# Editing a minibinder against NADH-quinone oxidoreductase subunit C

Our target was NADH-quinone oxidoreductase subunit C: METLAEIKARTETVAPGARLEIVSNGSPSQQASLRIDNEHAVEIARFLRDDPELRLDFCSNVTGVDWLDRTIKKTVKVKQVVDGVEKEVDQISEEVIPGYLEAVYHLYSIARKHGPVIIRMRTADRTAETQLPSLTSIWRSAEFQEREIFDLYGIHFDGHPDLRRILMWDEFEDYPMRKDYREPDDYEYEPTPHDDVLEKAKRHYAPRPQLDGAEKITAQP

The starting binder was: HDFEDYDEFLDYFEYIYFPIKIEIYRFIRKHGKDGDPEALEKLKELIIRFARRLIKQFSDLDDELEDLFITMILHLIQQLEEYFYN

Here is the predicted structure of the unmutated complex.
Amino acid sequence: METLAEIKARTETVAPGARLEIVSNGSPSQQASLRIDNEHAVEIARFLRDDPELRLDFCSNVTGVDWLDRTIKKTVKVKQVVDGVEKEVDQISEEVIPGYLEAVYHLYSIARKHGPVIIRMRTADRTAETQLPSLTSIWRSAEFQEREIFDLYGIHFDGHPDLRRILMWDEFEDYPMRKDYREPDDYEYEPTPHDDVLEKAKRHYAPRPQLDGAEKITAQP
Amino acid sequence: HDFEDYDEFLDYFEYIYFPIKIEIYRFIRKHGKDGDPEALEKLKELIIRFARRLIKQFSDLDDELEDLFITMILHLIQQLEEYFYN
Repeated sequence: METLAEIKARTETVAPGARLEIVSNGSPSQQASLRIDNEHAVEIARFLRDDPELRLDFCSNVTGVDWLDRTIKKTVKVKQVVDGVEKEVDQISEEVIPGYLEAVYHLYSIARKHGPVIIRMRTADRTAETQLPSLTSIWRSAEFQEREIFDLYGIHFDGHPDLRRILMWDEFEDYPMRKDYREPDDYEYEPTPHDDVLEKAKRHYAPRPQLDGAEKITAQP
Repeated sequence: HDFEDYDEFLDYFEYIYFPIKIEIYRFIRKHGKDGDPEALEKLKELIIRFARRLIKQFSDLDDELEDLFITMILHLIQQLEEYFYN
């Protein structure tokens, strides 16, 4: 499979004017990703799916990321008049870099048995402009997971066929995967029992034979 | 099982895959942003064990598709890493 840099270069040729960035990852996996701009997102996704060499026909995971506001300090030089003489002095200036949300898609080719290719999209902010284009028109497997990211992070996916909460109560107003979310002090807000979520997922997709003896993964370490 | 088409593959993948994601979210919410690295490693071991059981349920898969399934499930760990390291 091509490198991410080669994929970026080909994508720039197919979608002139697209704004693409290879994003490094500081985590132990160190998996780089391709950030794509929202205006060209569906066009780029279609290219990634349909290209004969890439053929990224399956999206296995959609993950949300919450990037909080950051404050940075800058030293700037300003001219002041001291005892009648103009001098340059250092001043500390603080600047707030606004945060944003991201949706991260892991893409594979079942047909060519390769991947992942990781793409990400970034919202304009964390509060007022949290929309991204839906990629469900390209990868049907993203439908359920975009709902999950909407529910947990508050990313709104434009063009999604049925964007509504899936894990939390319909009346729940917060986004529990946000980094500044605080659990209520004295209530057990178990949003959905494990078995209830499995039953909802089963009803959403066509019925399948039950997997007898399937072990559930327990999250309680 | 041999998969007859893409829709059958998708149904099996999502039916089994979704419970794993729910347990990952419950783990993240329980441990918050100050997650315990030891608890994180135990969850990774559970995901690996569950992935191996998935493979046994598809005894007719060729080795390359089997490796791809395992790889997809193991990359759910990326979701944990995005939370704790970013």

Every structure and outcome here was predicted by computer, not measured.

## Phenylalanine 13 to glutamate, tyrosine 25 to phenylalanine

We began with the starting binder as the template, meaning the best design so far. In its first helix, Phe13 lay against target Phe58 and Ser60, while Tyr25 hydrogen-bonded to target Glu148 and touched Leu152, Leu167 and Met177. This variant was predicted to bind far less tightly, with no reliable placement on the target. Burying a charge or losing the hydroxyl could have been responsible.

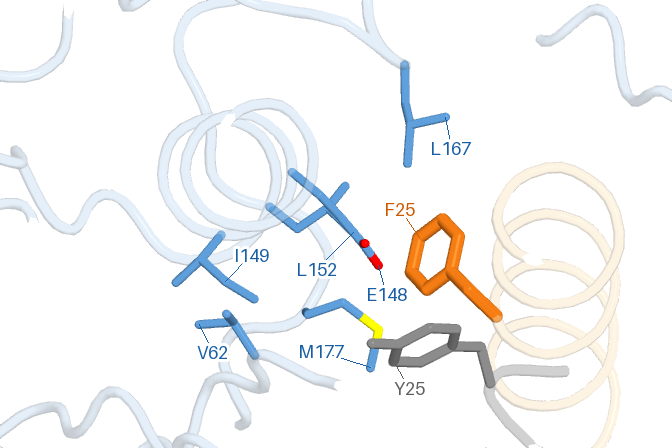
Tyrosine 25 to phenylalanine near target Glu148, Leu152 and Met177, with the old side chain gray, the new orange and target residues blue. Each close-up shows one of several predicted models, with close polar atoms joined by dashes; some don't hold up in repeat predictions, and the text doesn't count them.

## Tyrosine 17 to isoleucine

Nearby, Tyr17 hydrogen-bonded to target Asn61. The prediction for isoleucine: essentially no change in binding. It made no lasting contact and the binder shifted, so that bond seemed dispensable. The template stayed.

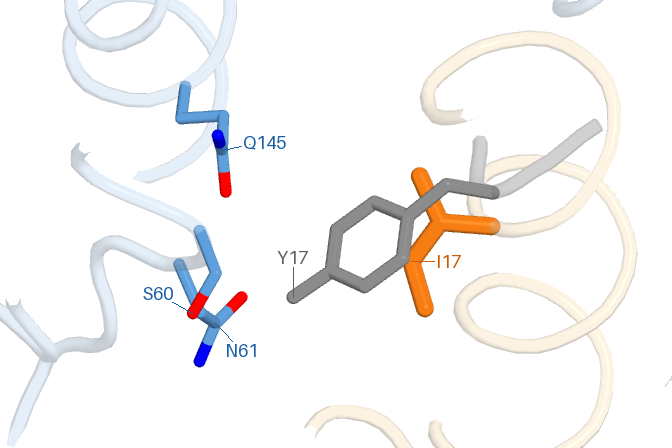
Tyrosine 17 to isoleucine near target Ser60 and Asn61.

## Leucine 76 to phenylalanine

In the third helix, Leu76 rested on target Asn61. In simulations, this variant was predicted to bind more favorably, and it became the template. The ring reached target Thr63 as well, probably filling space that leucine left open, though the binder also repositioned.

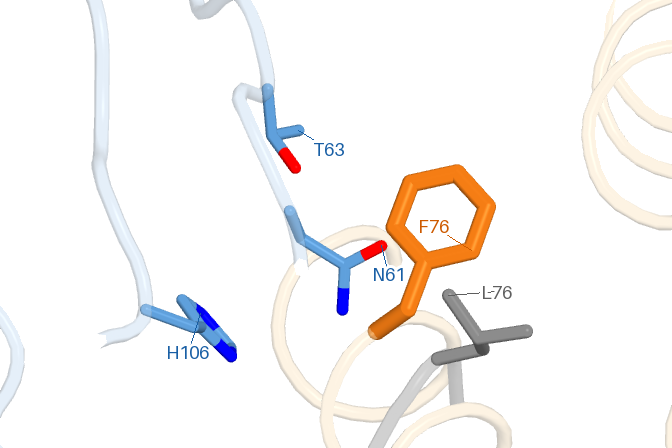
Leucine 76 to phenylalanine near target Asn61 and Thr63.

## Phenylalanine 9 to aspartate, glutamate 82 to arginine

Phe9, in the first helix, covered target Phe58 and Ile110. Glu82, in the third, formed a salt bridge with target Arg120. Judged against the template, the variant's predicted hold was far looser, and no dependable arrangement emerged. Aspartate on a greasy patch and arginine facing arginine were both plausible causes.

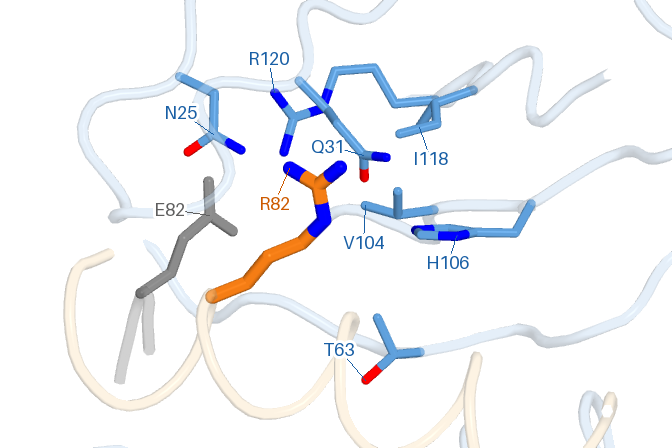
Glutamate 82 to arginine near target Asn25 and Arg120.

## Glutamate 8 to arginine, tyrosine 83 to phenylalanine

Glu8 only grazed target Arg208 and Leu211, while Tyr83 touched target Met177. With these edits, the modelled binder held less firmly. Arg8 found no partner and Phe83 added target Tyr153. The binder also moved, pulling its Phe13 off target Phe58 and Ser60, which may have outweighed the gain.

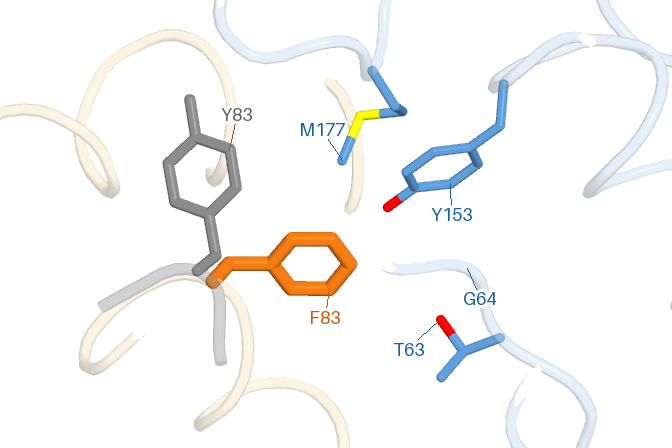
Tyrosine 83 to phenylalanine near target Tyr153 and Met177, with the old binder overlaid on the new pose.

## Proline 19 to aspartate, glutamine 78 to tyrosine

Pro19, in the first helix, sat against target Leu198. Gln78, in the third, touched target Ser29 and hydrogen-bonded to Gln31. Following these edits, predicted binding was greatly reduced, with no trustworthy pose. A charge beside leucine or a bulky ring against the target's loop might explain it.

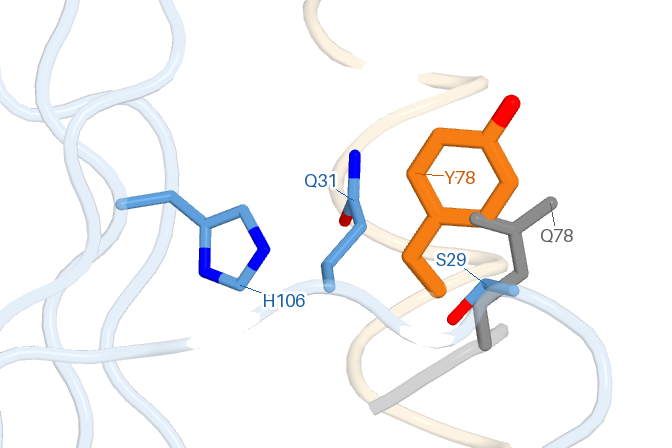
Glutamine 78 to tyrosine near target Ser29 and Gln31.

## Aspartate 60 to arginine, leucine 80 to serine

The binder's Asp60, in a loop, had no regular partner, and its Leu80 just brushed target Thr63. The variant was predicted to bind less tightly. Arg60 skimmed target Asp212, and Ser80 made no lasting contact. These small changes explained little, though serine may have destabilized the third helix.

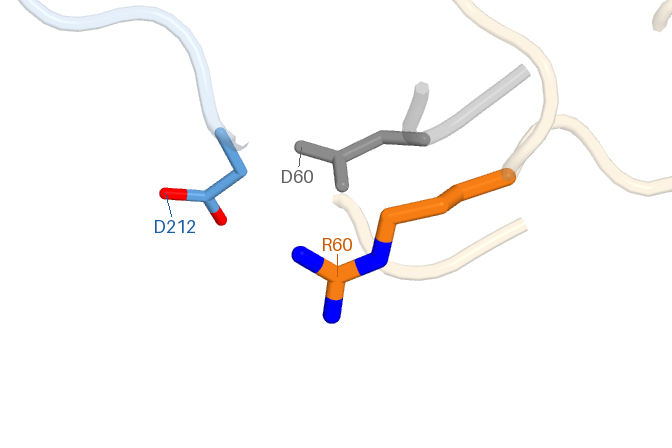
Aspartate 60 to arginine near target Asp212, with the old binder overlaid on the new pose.

## Tyrosine 17 to glutamine, lysine 21 to arginine

Tyr17 now leaned on target Asn61. One turn along, Lys21 formed a salt bridge with target Glu148 and hydrogen bonds to Gln145 and the Val62 backbone. The computed result: about the same binding, so the template stayed. Gln17 bonded to the backbone of target Ser60. Arg21 kept lysine's partners and added Asn61, suggesting that either positive side chain could serve.

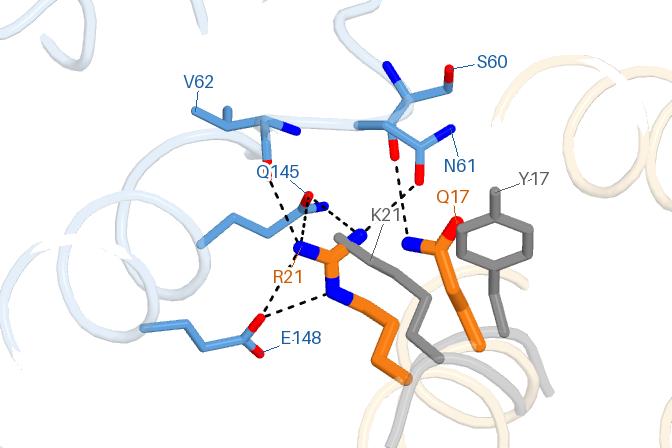
Tyrosine 17 to glutamine and lysine 21 to arginine near target Ser60, Asn61 and Glu148.

## Threonine 71 to asparagine, glutamine 78 to glutamate

Back in the third helix, Thr71 grazed target Tyr108, and Gln78 met target Ser29 and Gln31. This variant's computed binding was more favorable, and both edits entered the template. Asn71 still only grazed Tyr108, while Glu78 kept Ser29 but lost the Gln31 bond. The binder shifted, and the contacts did not explain the improvement.

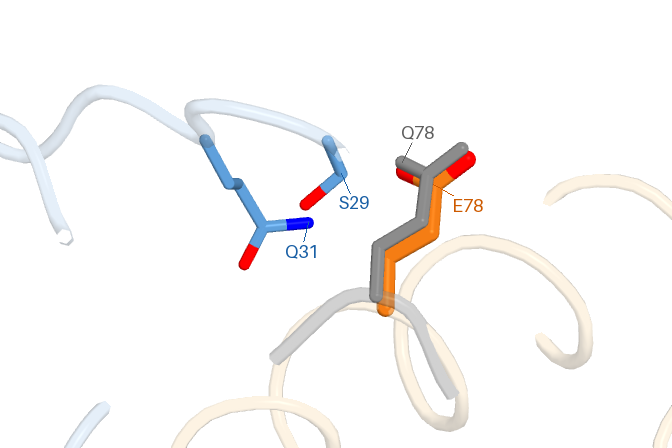
Glutamine 78 to glutamate near target Ser29 and Gln31.

## Arginine 53 to lysine, histidine 75 to phenylalanine

Arg53, in the second helix, had no steady target partner. His75 touched target Pro116 and bonded through its own backbone to target Gln31. Against the template, the predicted hold was looser. Lys53 stayed unengaged and Phe75 kept both contacts, leaving the cause unclear.

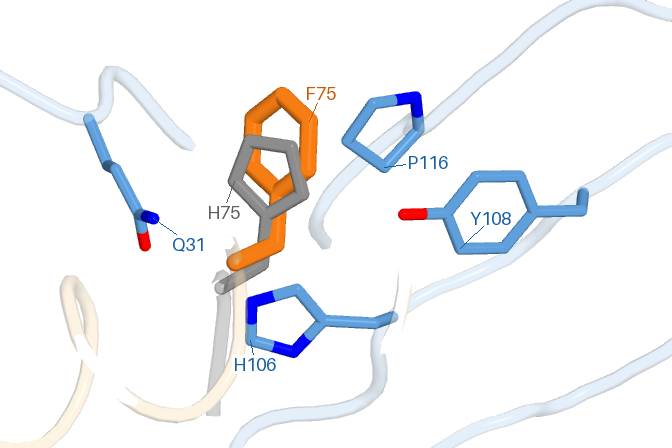
Histidine 75 to phenylalanine near target Gln31 and Pro116.

## Glutamate 23 to glycine

Glu23, midway along the first helix, scarcely reached target Thr192. With glycine, the modelled binder held less firmly. Little contact was lost, so glycine's flexibility more likely weakened a helix that carried much of the interface.

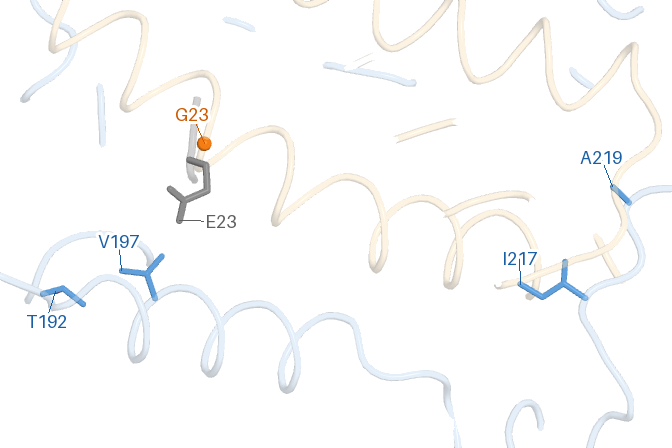
Glutamate 23 to glycine near target Thr192 and Val197.

## Phenylalanine 13 to leucine, glutamate 82 to serine

Phe13 lay on target Phe58 and Ser60, and Glu82 touched target Asn25 and Val65 while pairing with Arg120. Following these edits, predicted binding fell sharply. Leu13 traded Ser60 for Ile110, Ser82 lost its partners, and the shifted binder gave up contacts with target Met177. The missing ring, the missing salt bridge or both could have mattered.

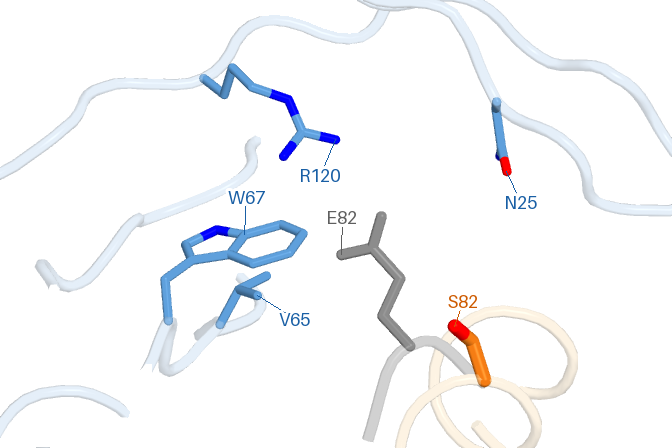
Glutamate 82 to serine near target Asn25, Val65 and Arg120.

## Tyrosine 15 to glutamate, phenylalanine 76 to tyrosine

Tyr15, in the first helix, touched target Arg208 and Leu211, while Phe76 rested on target Asn61. This variant was predicted to bind more tightly and became the template. Glu15 met target Lys216, Tyr76 stayed on Asn61, and binder residues 78 and 79 gained bonds to target Gln31. An acid probably suited those positive neighbors, but neither edit was tested alone.

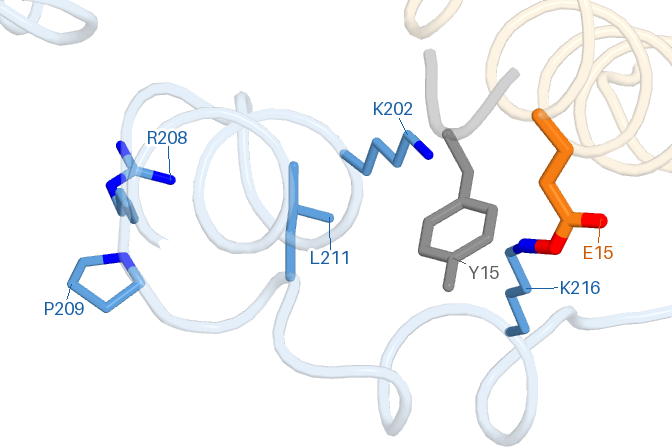
Tyrosine 15 to glutamate near target Arg208, Leu211 and Lys216.

## Arginine 29 to leucine, glutamine 79 to valine

Arg29, late in the first helix, touched target Pro176 and Met177 and formed a salt bridge with Glu183. Gln79, in the third, lay across target Thr63, Val104 and His106, hydrogen-bonding to the histidine. The prediction: a much worse binder. Both replacements kept most of the packing but lost those polar links, suggesting that packing alone was insufficient.

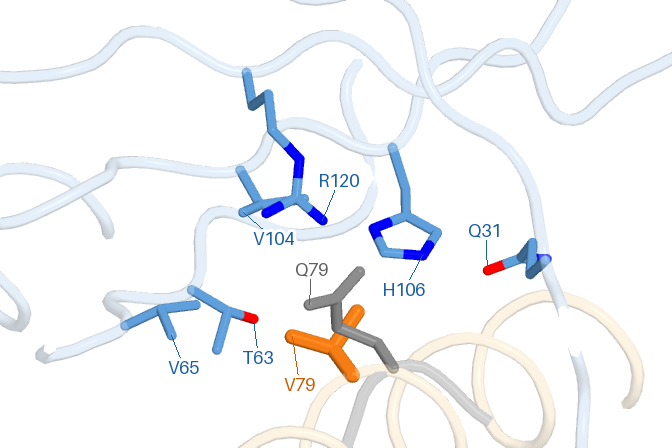
Glutamine 79 to valine near target Thr63, Val104 and His106.

## Glycine 35 to methionine

Gly35 sat in a binder loop with no steady target contact. In simulations, this variant was predicted to bind less favorably. Methionine found no partner either, but the binder shifted and its Tyr25 left target Met177. The loop may have needed a backbone shape that glycine adopts more easily.

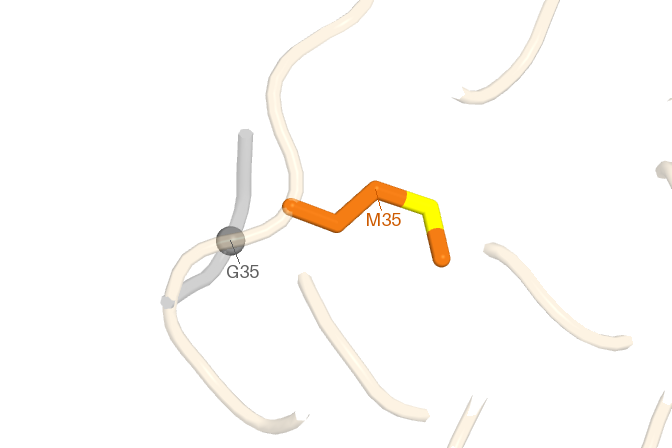
Glycine 35 to methionine, with the old binder overlaid on the new pose and no target residue close enough to draw.

## Leucine 10 to isoleucine, glutamine 79 to arginine

Leu10, in the first helix, touched target Phe58, and Gln79 hydrogen-bonded to target His106. Compared with the template, the predicted hold was far looser. Ile10 added target Arg140 and Ser141. Arg79 lost the histidine bond, as valine had, and brought positive charge close to target Arg120. That made position 79 the likelier culprit.

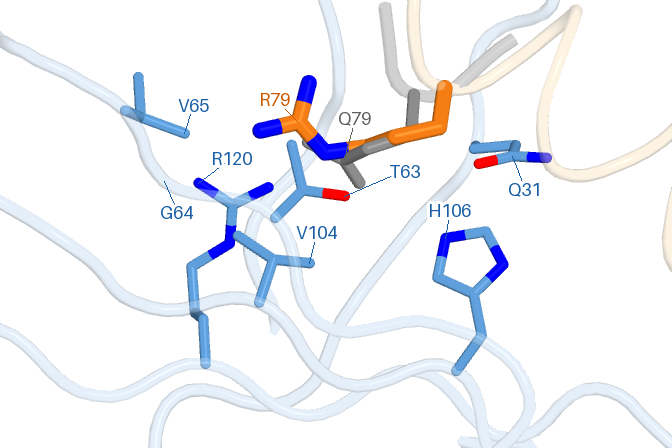
Glutamine 79 to arginine near target His106 and Arg120.

## Phenylalanine 13 to glutamine, arginine 29 to leucine

Phe13 still covered target Phe58 and Ser60, and Arg29 still paired with target Glu183. With these edits, the modelled binder held less firmly. Gln13 bonded to the Ser60 backbone but left Phe58, and Leu29 kept only target Pro176. One new hydrogen bond apparently could not replace a ring and a salt bridge.

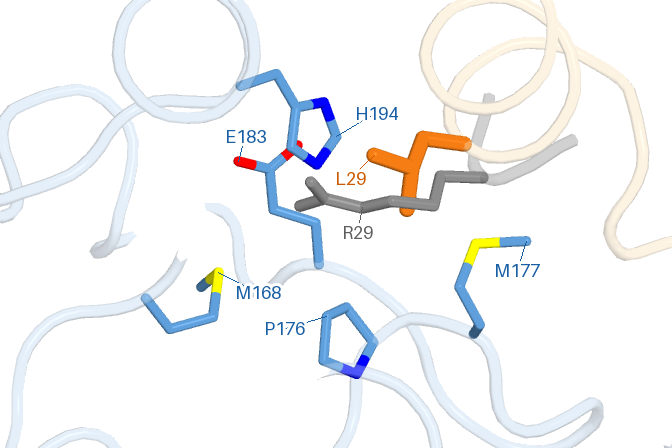
Arginine 29 to leucine near target Pro176, Met177 and Glu183.

## Tyrosine 17 to lysine, arginine 26 to phenylalanine

Tyr17 touched target Ser60 and bonded to Asn61, while Arg26, on the same helix, lay against target His194. Following these edits, predicted binding was reduced. Lys17 bonded to the Ser60 backbone and Phe26 added target Val197, but binder Tyr6 and Phe9 left target Phe58. Position 17 had tolerated other replacements, so lysine's charge or the edit at 26 may have been responsible.

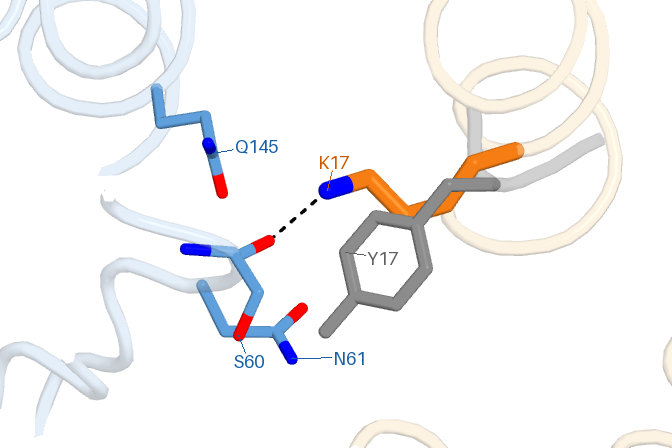
Tyrosine 17 to lysine near target Ser60 and Asn61.

## The final design and what the target wanted

The best design was the template carrying Glu15, Asn71, Tyr76 and Glu78: HDFEDYDEFLDYFEEIYFPIKIEIYRFIRKHGKDGDPEALEKLKELIIRFARRLIKQFSDLDDELEDLFINMILHYIEQLEEYFYN

It was predicted to bind far better than the starting binder, with a confidently modelled interface.

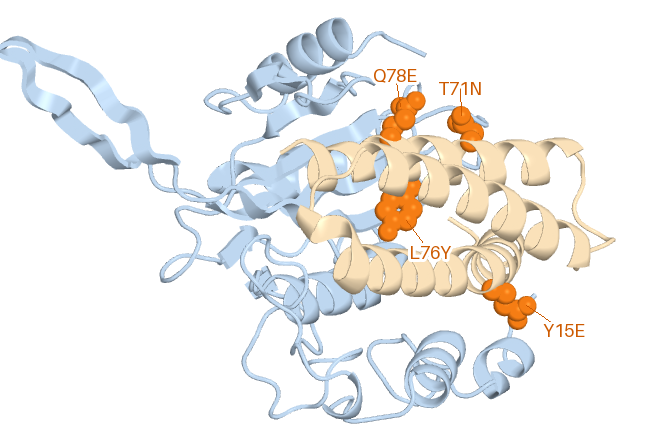
The final complex, with the target pale blue, the binder pale orange and side chains that differ from the start as orange spheres.

The predictions favored an interface carried by the binder's first and third helices. Hydrophobic residues at 6, 9, 10, 13 and 72 surrounded target Phe58, and Tyr25 lay against target Leu152, Leu167 and Met177. An aromatic ring at 76, beside target Asn61, was the only gain isolated by a single edit.

Around that packing, they favored matched polar partners: a positive residue at 21 for target Glu148, arginine at 29 for Glu183, glutamine at 79 for His106 and glutamate at 82 for Arg120. Glutamates at 15 and 78 came with improvements, and position 17 accepted isoleucine or glutamine. Most of this evidence came from paired edits, so individual credit remained uncertain.

The predictions disfavored acids on hydrophobic patches, positive charge near target Arg120 and replacing the binder's Phe13. They also disfavored glycine at binder position 23 and methionine in place of its Gly35, where the binder's own shape probably mattered more than contact with the target.